The starting design was an 84-residue minibinder modelled against 2-hydroxyhepta-2,4-diene-1,7-dioate isomerase.

Target sequence: MAISNGLRPGLAMLIKQLGDELGPLGGRSFGLMPGQIDTDRLQWLHSQSGDFEATRQASEATIPMRRVGSPDEFGSVATFLLSPAAAYISGCVIPVDGGATRAL

Starting binder: EEEEEEDELLAMLAVVDEEGEVVMVIAAAYDRRSPGATPENRRLFREKVAAFRRRVRRVFKVADGDPDFRRLRRVILRRLRELQ

Folding the sequences together gives this model.
């Protein structure tokens, strides 16, 4: 389904515009595009087939890094981007997806 | 008191598709040490972030009540405080 791809370009443009508005004020903006993150929701989705392991393996085969990400590693990226260590990152969108997204 | 002000200077929201999958997590942060960090500019930052939130909520579905996102947001905020 390409619905997520249709929403992301518009959101990316809005995030860029927000960064332009916030920059002079001392603010910054960014977006994170999650891939398959092993949340309670993903575990539930993969359990619906009756064979969790086969479904998980098939999903992971579609990811260049061959695994789902964890909520902890997604949160670590978000924490870094919100911290002073990332103070010069603004107006952009960053995939956190193990290389799955093909569009830049 | 100070925690409330920090929460107003950090904004996070999650946009979802019709199926409930998170498409984007959007965040804004304020750099209190920026040359532009004045009381007036902090107020303007809050106003622009609030207007942005309203615009996004008007057009997109947002995951305010998603337990996974709420848990993530709490962990992130706790980690940011610990970096002090």
């Amino acid at each position: 389904m390409a619905i997520s791809n249709g929403l992301r370009p518009g959101l990316a443009m809005l995030i860029k515009q927000l960064g332009d508005e916030l920059g002079p004020l001392g603010g910054r903006s960014f977006g994170l595009m999650p891939g398959q993150i092993d949340t309670d929701r993903l575990q539930w989705l993969h359990s619906q087939s009756g064979d969790f392991e086969a479904t998980r393996q098939a999903s992971e085969a579609t990811i260049p890094m061959r695994r789902v990400g964890s909520p902890d590693e997604f949160g670590s990226v978000a924490t870094f981007l919100l911290s002073p260590a990332a103070a010069y990152i603004s107006g952009c969108v960053i995939p956190v997806d193990g290389g799955a997204t093909r569009a830049l | 008191e100070e925690e409330e002000e920090e929460d107003e200077l950090l904004a996070m929201l999650a946009v979802v598709d019709e199926e409930g999958e998170v498409v984007m997590v959007i965040a804004a942060a304020y750099d209190r040490r920026s040359p532009g960090a004045t009381p007036e500019n902090r107020r303007l930052f809050r106003e622009k972030v609030a207007a942005f939130r309203r615009r996004v909520r008007r057009v997109f579905k947002v995951a305010d009540g998603d337990p996974d996102f709420r848990r993530l947001r709490r962990v992130i905020l706790r980690r940011l405080r610990e970096l002090q």

The binder's second strand paired with a target strand, with binder Val25, Ala27 and Ala29 hydrogen bonding backbone to backbone with target Leu32, Phe30 and Arg28. Binder Met24, Phe52 and Phe60 lay against a hydrophobic helical face that included target Leu11, Leu14, Ile15 and Leu18. The binder's second helix ran from target Thr39 and Asp40 across to the helix spanning target Asp72 to Leu82.

Structures and effects here are all computational: a prediction, not an assay, decided each outcome. Each step mutated the best design so far, called the parent sequence, and mutations always refer to the binder.

## Step 1: positions 21 and 76

As far as predicted binding went, Glu21 to Gly with Ile76 to Thr was neutral. Glycine gave up the salt bridge to target Arg41, although the backbone of neighbouring binder Gly20 picked up a hydrogen bond to that residue. On the second helix, threonine kept contact with target Ala78 and exchanged Gly75 for Thr79. Neither mutation was kept.

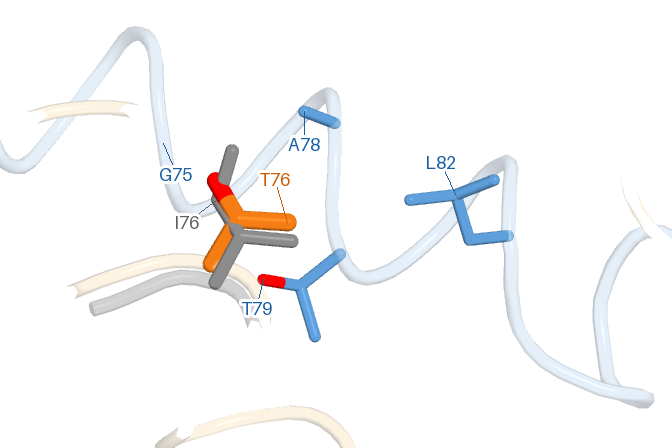
Ile76 to Thr beside target Gly75, Ala78, Thr79 and Leu82, with the old side chain gray, the new one orange and target residues blue. Here and below, any dashes link polar atoms that lie close in one sampled model; a bond that most other predictions lack is treated as absent in the text.

## Step 2: positions 10 and 60

The variant with Leu10 to Glu and Phe60 to Leu was predicted to bind about as strongly as the parent sequence. Glutamate lost the contact with target Leu82. Where the phenyl ring had covered target Leu7, Leu11 and Leu14, leucine reached only Leu7. The thinner hydrophobic packing carried no evident cost, and the parent sequence stood.

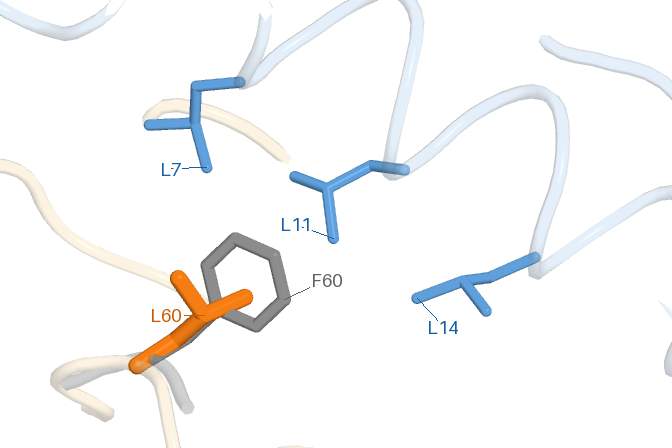
Phe60 to Leu near target Leu7, Leu11 and Leu14.

## Step 3: positions 30 and 76

For Tyr30 to Leu with Ile76 to Thr, the predicted outcome was a gain of affinity. Tyrosine had rested on target Leu25 and Gly26, hydrogen bonding to the Leu25 backbone, whereas leucine lay over Gly26 and Gly27. Threonine retained target Ala78. A compact side chain may suit that glycine loop, but neither mutation was tested alone, and the contacts, which thinned overall, do not explain the gain. Both entered the parent sequence.

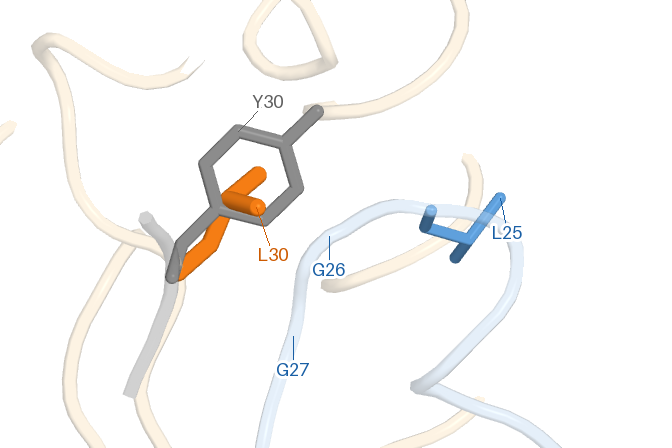
Tyr30 to Leu at target Leu25, Gly26 and Gly27.

## Step 4: positions 19 and 60

The computed verdict on Glu19 to Tyr with Phe60 to Ile was greatly reduced binding. Position 19 kept its backbone hydrogen bond to target Arg41, while isoleucine held target Leu7 but lost Leu11 and Leu14. Leucine had shed the same contacts harmlessly in step 2, so that alone cannot explain the drop. Isoleucine's branching near the backbone, or the new tyrosine, may have been responsible. Both were discarded.

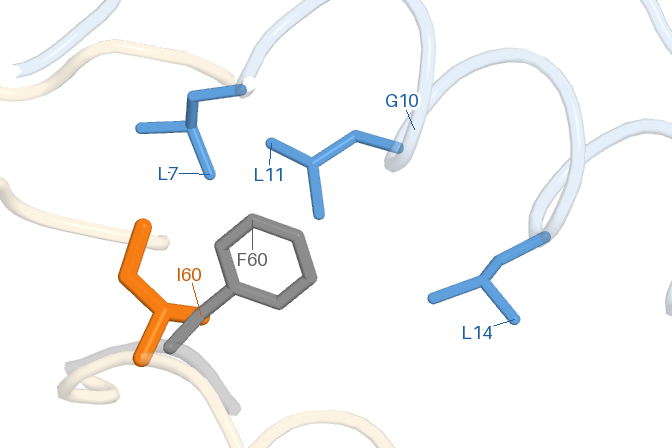
Phe60 to Ile with target Leu7, Gly10, Leu11 and Leu14.

## Step 5: positions 19 and 52

In terms of modelled binding, Glu19 to Pro with Phe52 to Asn was detrimental. The backbone hydrogen bond from position 19 to target Arg41 survived. Phenylalanine had spanned target Leu14 and Leu18, but asparagine touched only Leu18. A small polar amide is a poor match for leucines, which could explain the loss, though proline's rigidity may also have contributed. The pair was dropped.

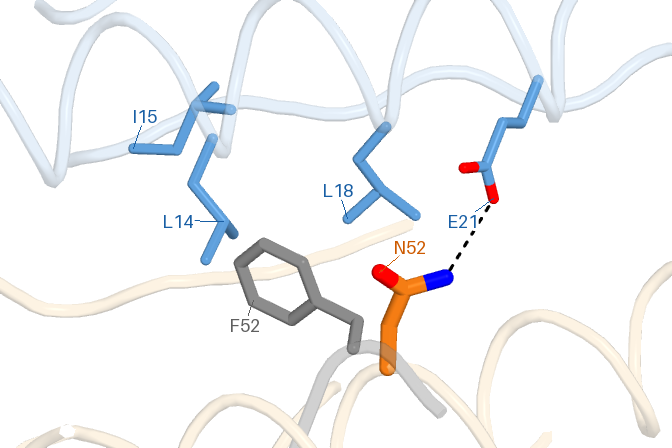
Phe52 to Asn facing target Leu14, Ile15, Leu18 and Glu21.

## Step 6: positions 10 and 17

The variant carrying Leu10 to Asp and Asp17 to Gln was expected to bind less strongly than the parent sequence. The old side chains had only grazed target Leu82 and Leu7, respectively, and neither replacement made lasting contact. Binder Val16 also took over from Val15 against target Leu11. Such small shifts leave the loss unexplained, and neither mutation was retained.

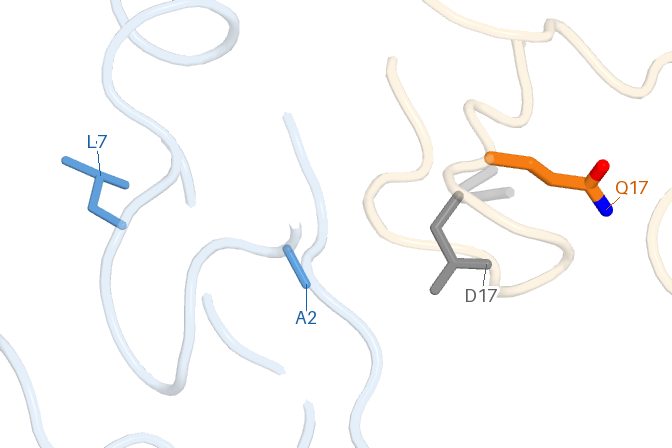
Asp17 to Gln near target Ala2 and Leu7.

## Step 7: positions 71 and 79

With Arg71 to Glu and Arg79 to Lys, the prediction was higher affinity. Lysine preserved the salt bridge to target Asp72, lay along Gly75, Ser76 and Thr79, and hydrogen bonded to Ser76. Arg71 had by now only brushed target Asp40; glutamate settled against target Thr39 and hydrogen bonded to the Asp40 backbone, despite the like charge nearby. Binder Asp68 also gained a salt bridge to target Arg41. The second helix seemed better seated, and both mutations joined the parent sequence.

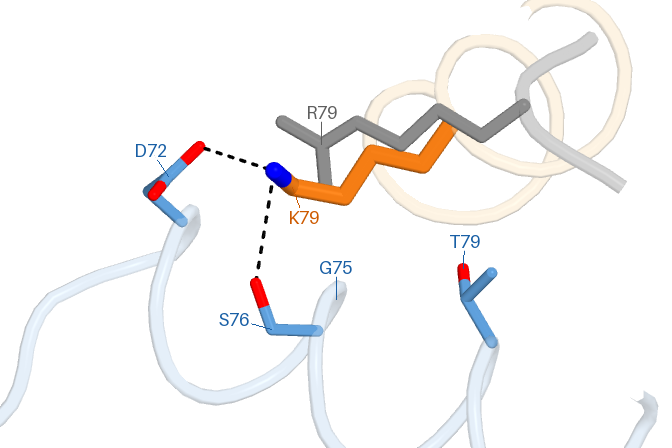
Arg79 to Lys alongside target Asp72, Gly75, Ser76 and Thr79.

## Step 8: positions 17 and 24

The modelled verdict on Asp17 to Met with Met24 to Phe was weaker binding. The new Met17 reached target Leu11, where aspartate had made no stable contact. However, Met24 had nestled among target Leu11, Ile15, Gly31, Met33 and Val93, and phenylalanine merely skimmed Leu32. A rigid ring probably could not follow the flexible methionine into that pocket, although the mutations were not separated. The parent sequence was unchanged.

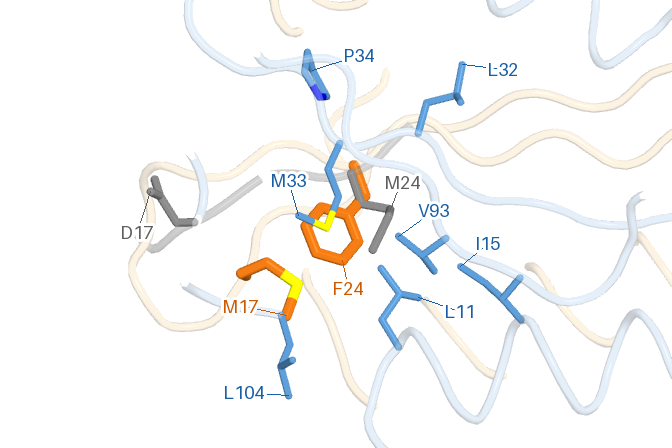
Met24 to Phe and Asp17 to Met with target Leu11, Ile15, Leu32, Met33, Pro34, Val93 and Leu104.

## Step 9: positions 27 and 60

For predicted binding, Ala27 to Leu with Phe60 to Tyr was neutral. Leucine preserved the strand pairing with target Phe30 and extended to Leu32 and Leu82. Tyrosine covered the same patch as phenylalanine and added a hydrogen bond to the target Leu11 backbone, while binder Phe52 lost touch with target Ile15. The added contacts brought no net benefit, and neither mutation was adopted.

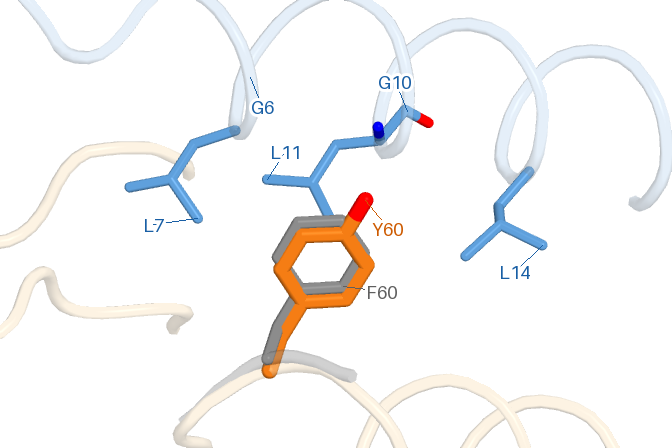
Phe60 to Tyr against target Gly6, Leu7, Gly10, Leu11 and Leu14.

## Step 10: positions 27 and 55

Combining Ala27 to Leu with Arg55 to Tyr gave a variant modelled to bind about as well as the parent sequence. Leucine again reached target Leu32. Position 55 exchanged a salt bridge with target Glu21 for packing against Leu14, so a hydrophobic contact may have compensated for a charged one. Both were left behind.

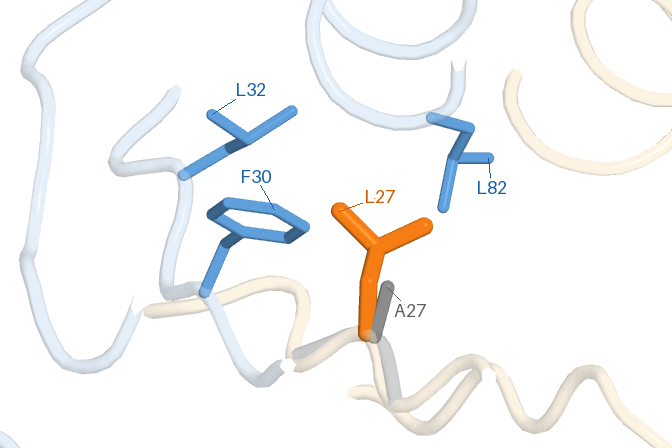
Ala27 to Leu with target Phe30, Leu32 and Leu82.

## Step 11: positions 59 and 60

For Val59 to Arg with Phe60 to Tyr, no change in affinity was predicted. Position 59 stayed clear of the target with either side chain. Tyrosine still covered target Leu7, Leu11 and Leu14, though without Gly10 or the hydrogen bond seen in step 9. The two rings looked largely interchangeable here, and the parent sequence remained.

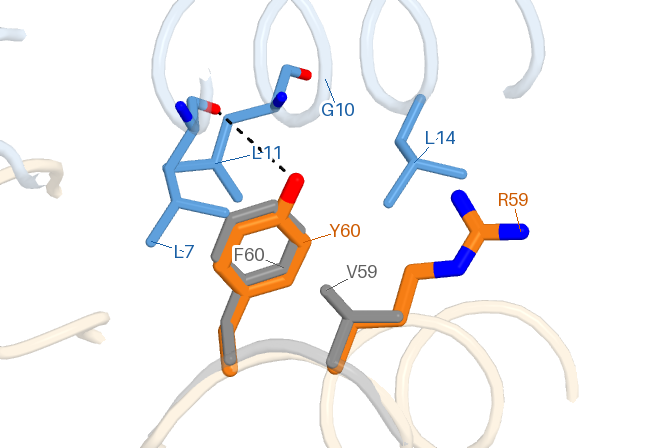
Phe60 to Tyr and Val59 to Arg near target Leu7, Gly10, Leu11 and Leu14.

## Step 12: positions 63 and 72

The computed verdict on Ala63 to Asp with Leu72 to Phe was unchanged binding. Position 63 had no lasting target contact before or after. Phenylalanine kept leucine's contacts with target Pro71 and Phe74 and added Pro34, Ile37 and Thr39. Meanwhile binder Glu71 moved from target Thr39 and Asp40 to Pro71, which may have offset the extra packing. Neither mutation went forward.

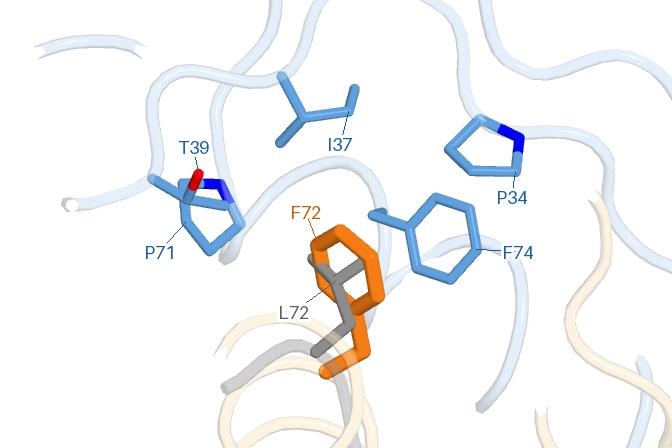
Leu72 to Phe among target Pro34, Ile37, Thr39, Pro71 and Phe74.

## Step 13: positions 10 and 21

As far as expected binding went, Leu10 to Ser with Glu21 to Asn made little difference. Serine let go of target Leu82, and uncharged asparagine lost the salt bridge to target Arg41. Taken with steps 1 and 2, this suggested that both contacts were dispensable. The parent sequence stayed in place.

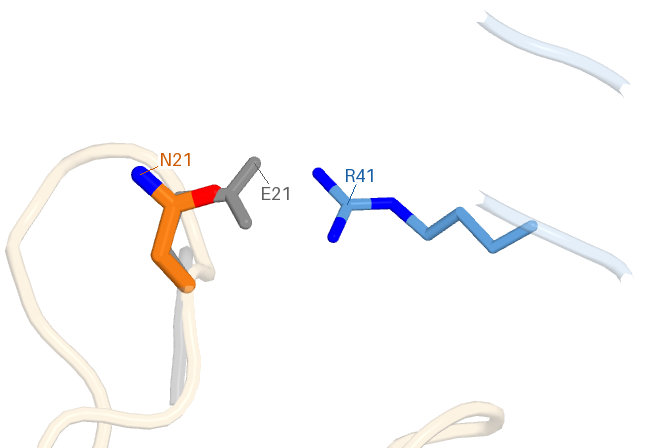
Glu21 to Asn beside target Arg41.

## Step 14: positions 19 and 36

The Glu19 to Ser and Gly36 to Leu variant was predicted to bind much like the parent sequence. Position 19 was now off the target with either residue. Leucine rested on target Leu25 and Gly26, where glycine had scarcely reached Leu25. Extra packing from this loop apparently added little, and the pair was not kept.

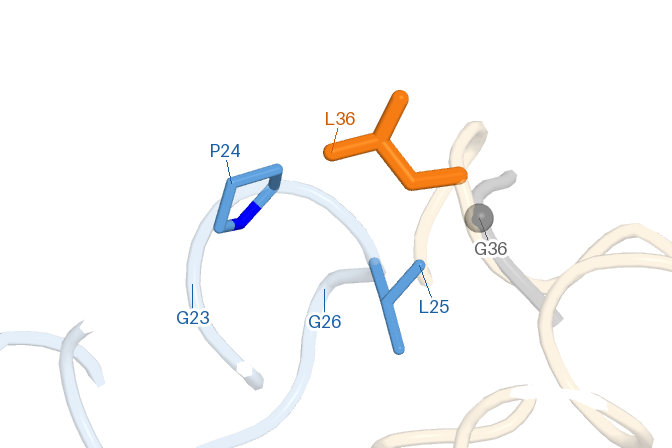
Gly36 to Leu near target Gly23, Pro24, Leu25 and Gly26.

## Step 15: positions 23 and 79

For Val23 to Thr with Lys79 to Ile, the modelled outcome was essentially the same affinity. Threonine traded packing on target Leu7 for a hydrogen bond to Arg8. Isoleucine kept target Gly75 and Thr79 but lost the Asp72 salt bridge and Ser76 hydrogen bond. Contacts shifted elsewhere too, with binder Ile26 and Val56 reaching target Leu11, so compensation was possible. Neither mutation was carried forward.

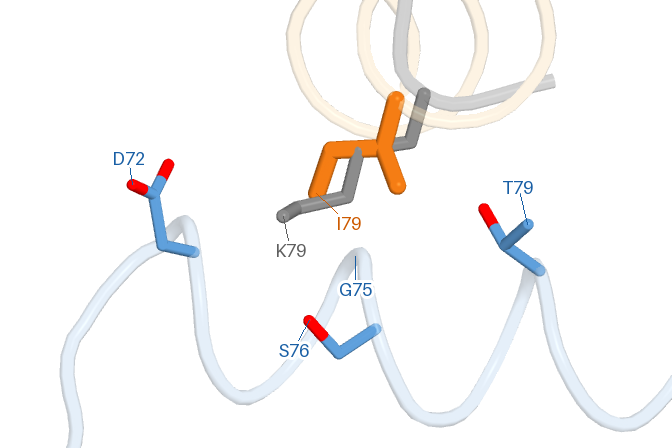
Lys79 to Ile with target Asp72, Gly75, Ser76 and Thr79.

## Step 16: positions 72 and 83

The predicted verdict on Leu72 to Tyr with Leu83 to Phe was no real change in binding. Position 83 met target Thr79 either way. Tyrosine kept target Phe74, lost Pro71 and reached Pro34, Ile37 and Thr39. As in step 12, binder Glu71 left target Thr39 and Asp40, suggesting that a ring at 72 competed for that space. The parent sequence was retained.

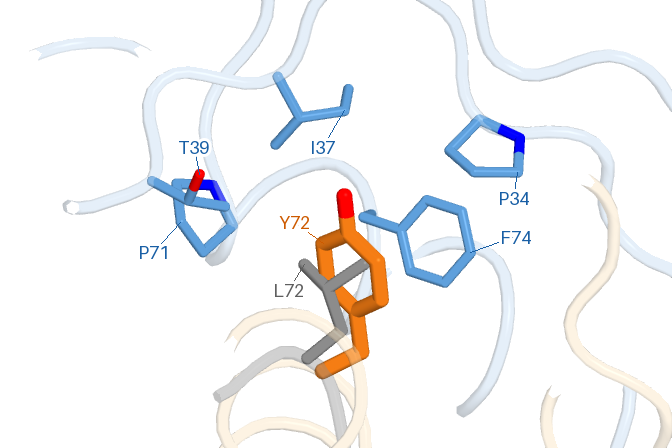
Leu72 to Tyr among target Pro34, Ile37, Thr39, Pro71 and Phe74.

## What the target wants

The best design came from step 7 and carried Tyr30 to Leu, Arg71 to Glu, Ile76 to Thr and Arg79 to Lys. It was predicted to bind better than the start, with a confidently modelled interface.

Final binder: EEEEEEDELLAMLAVVDEEGEVVMVIAAALDRRSPGATPENRRLFREKVAAFRRRVRRVFKVADGDPDFRELRRVTLRKLRELQ

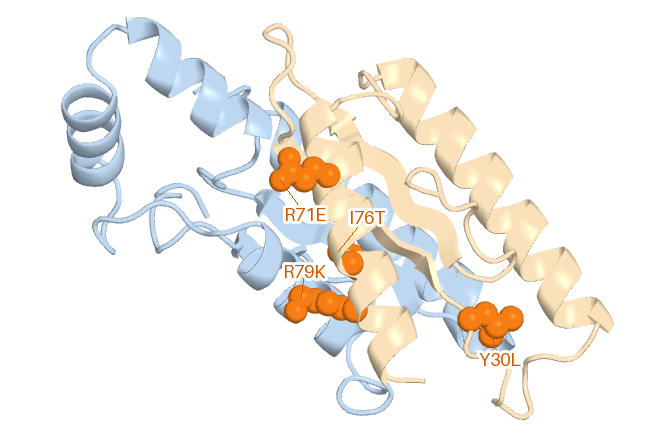
The final complex, with the target pale blue, the binder pale orange and side chains that differ from the start as orange spheres.

The predictions favor a binder that pairs with the target strand through positions 25, 27 and 29 and covers the neighbouring leucine-rich face. That means flexible methionine at binder position 24, a large hydrophobe such as phenylalanine at 52, and phenylalanine or tyrosine at 60, where leucine was also tolerated.

They also favor binder Leu30 over the target's glycine loop together with Thr76 against target Ala78, and binder Glu71 by target Thr39 together with Lys79 by target Asp72. The evidence supports these as pairs, and the charge at 79 did not appear essential. Larger side chains at binder positions 27, 36 and 72 added contacts without improving predicted binding.

The changes to avoid, with the caveat that each came with a second mutation, are a ring at binder position 24, a small polar residue at 52, Asp10 with Gln17, and above all Ile60 with Tyr19.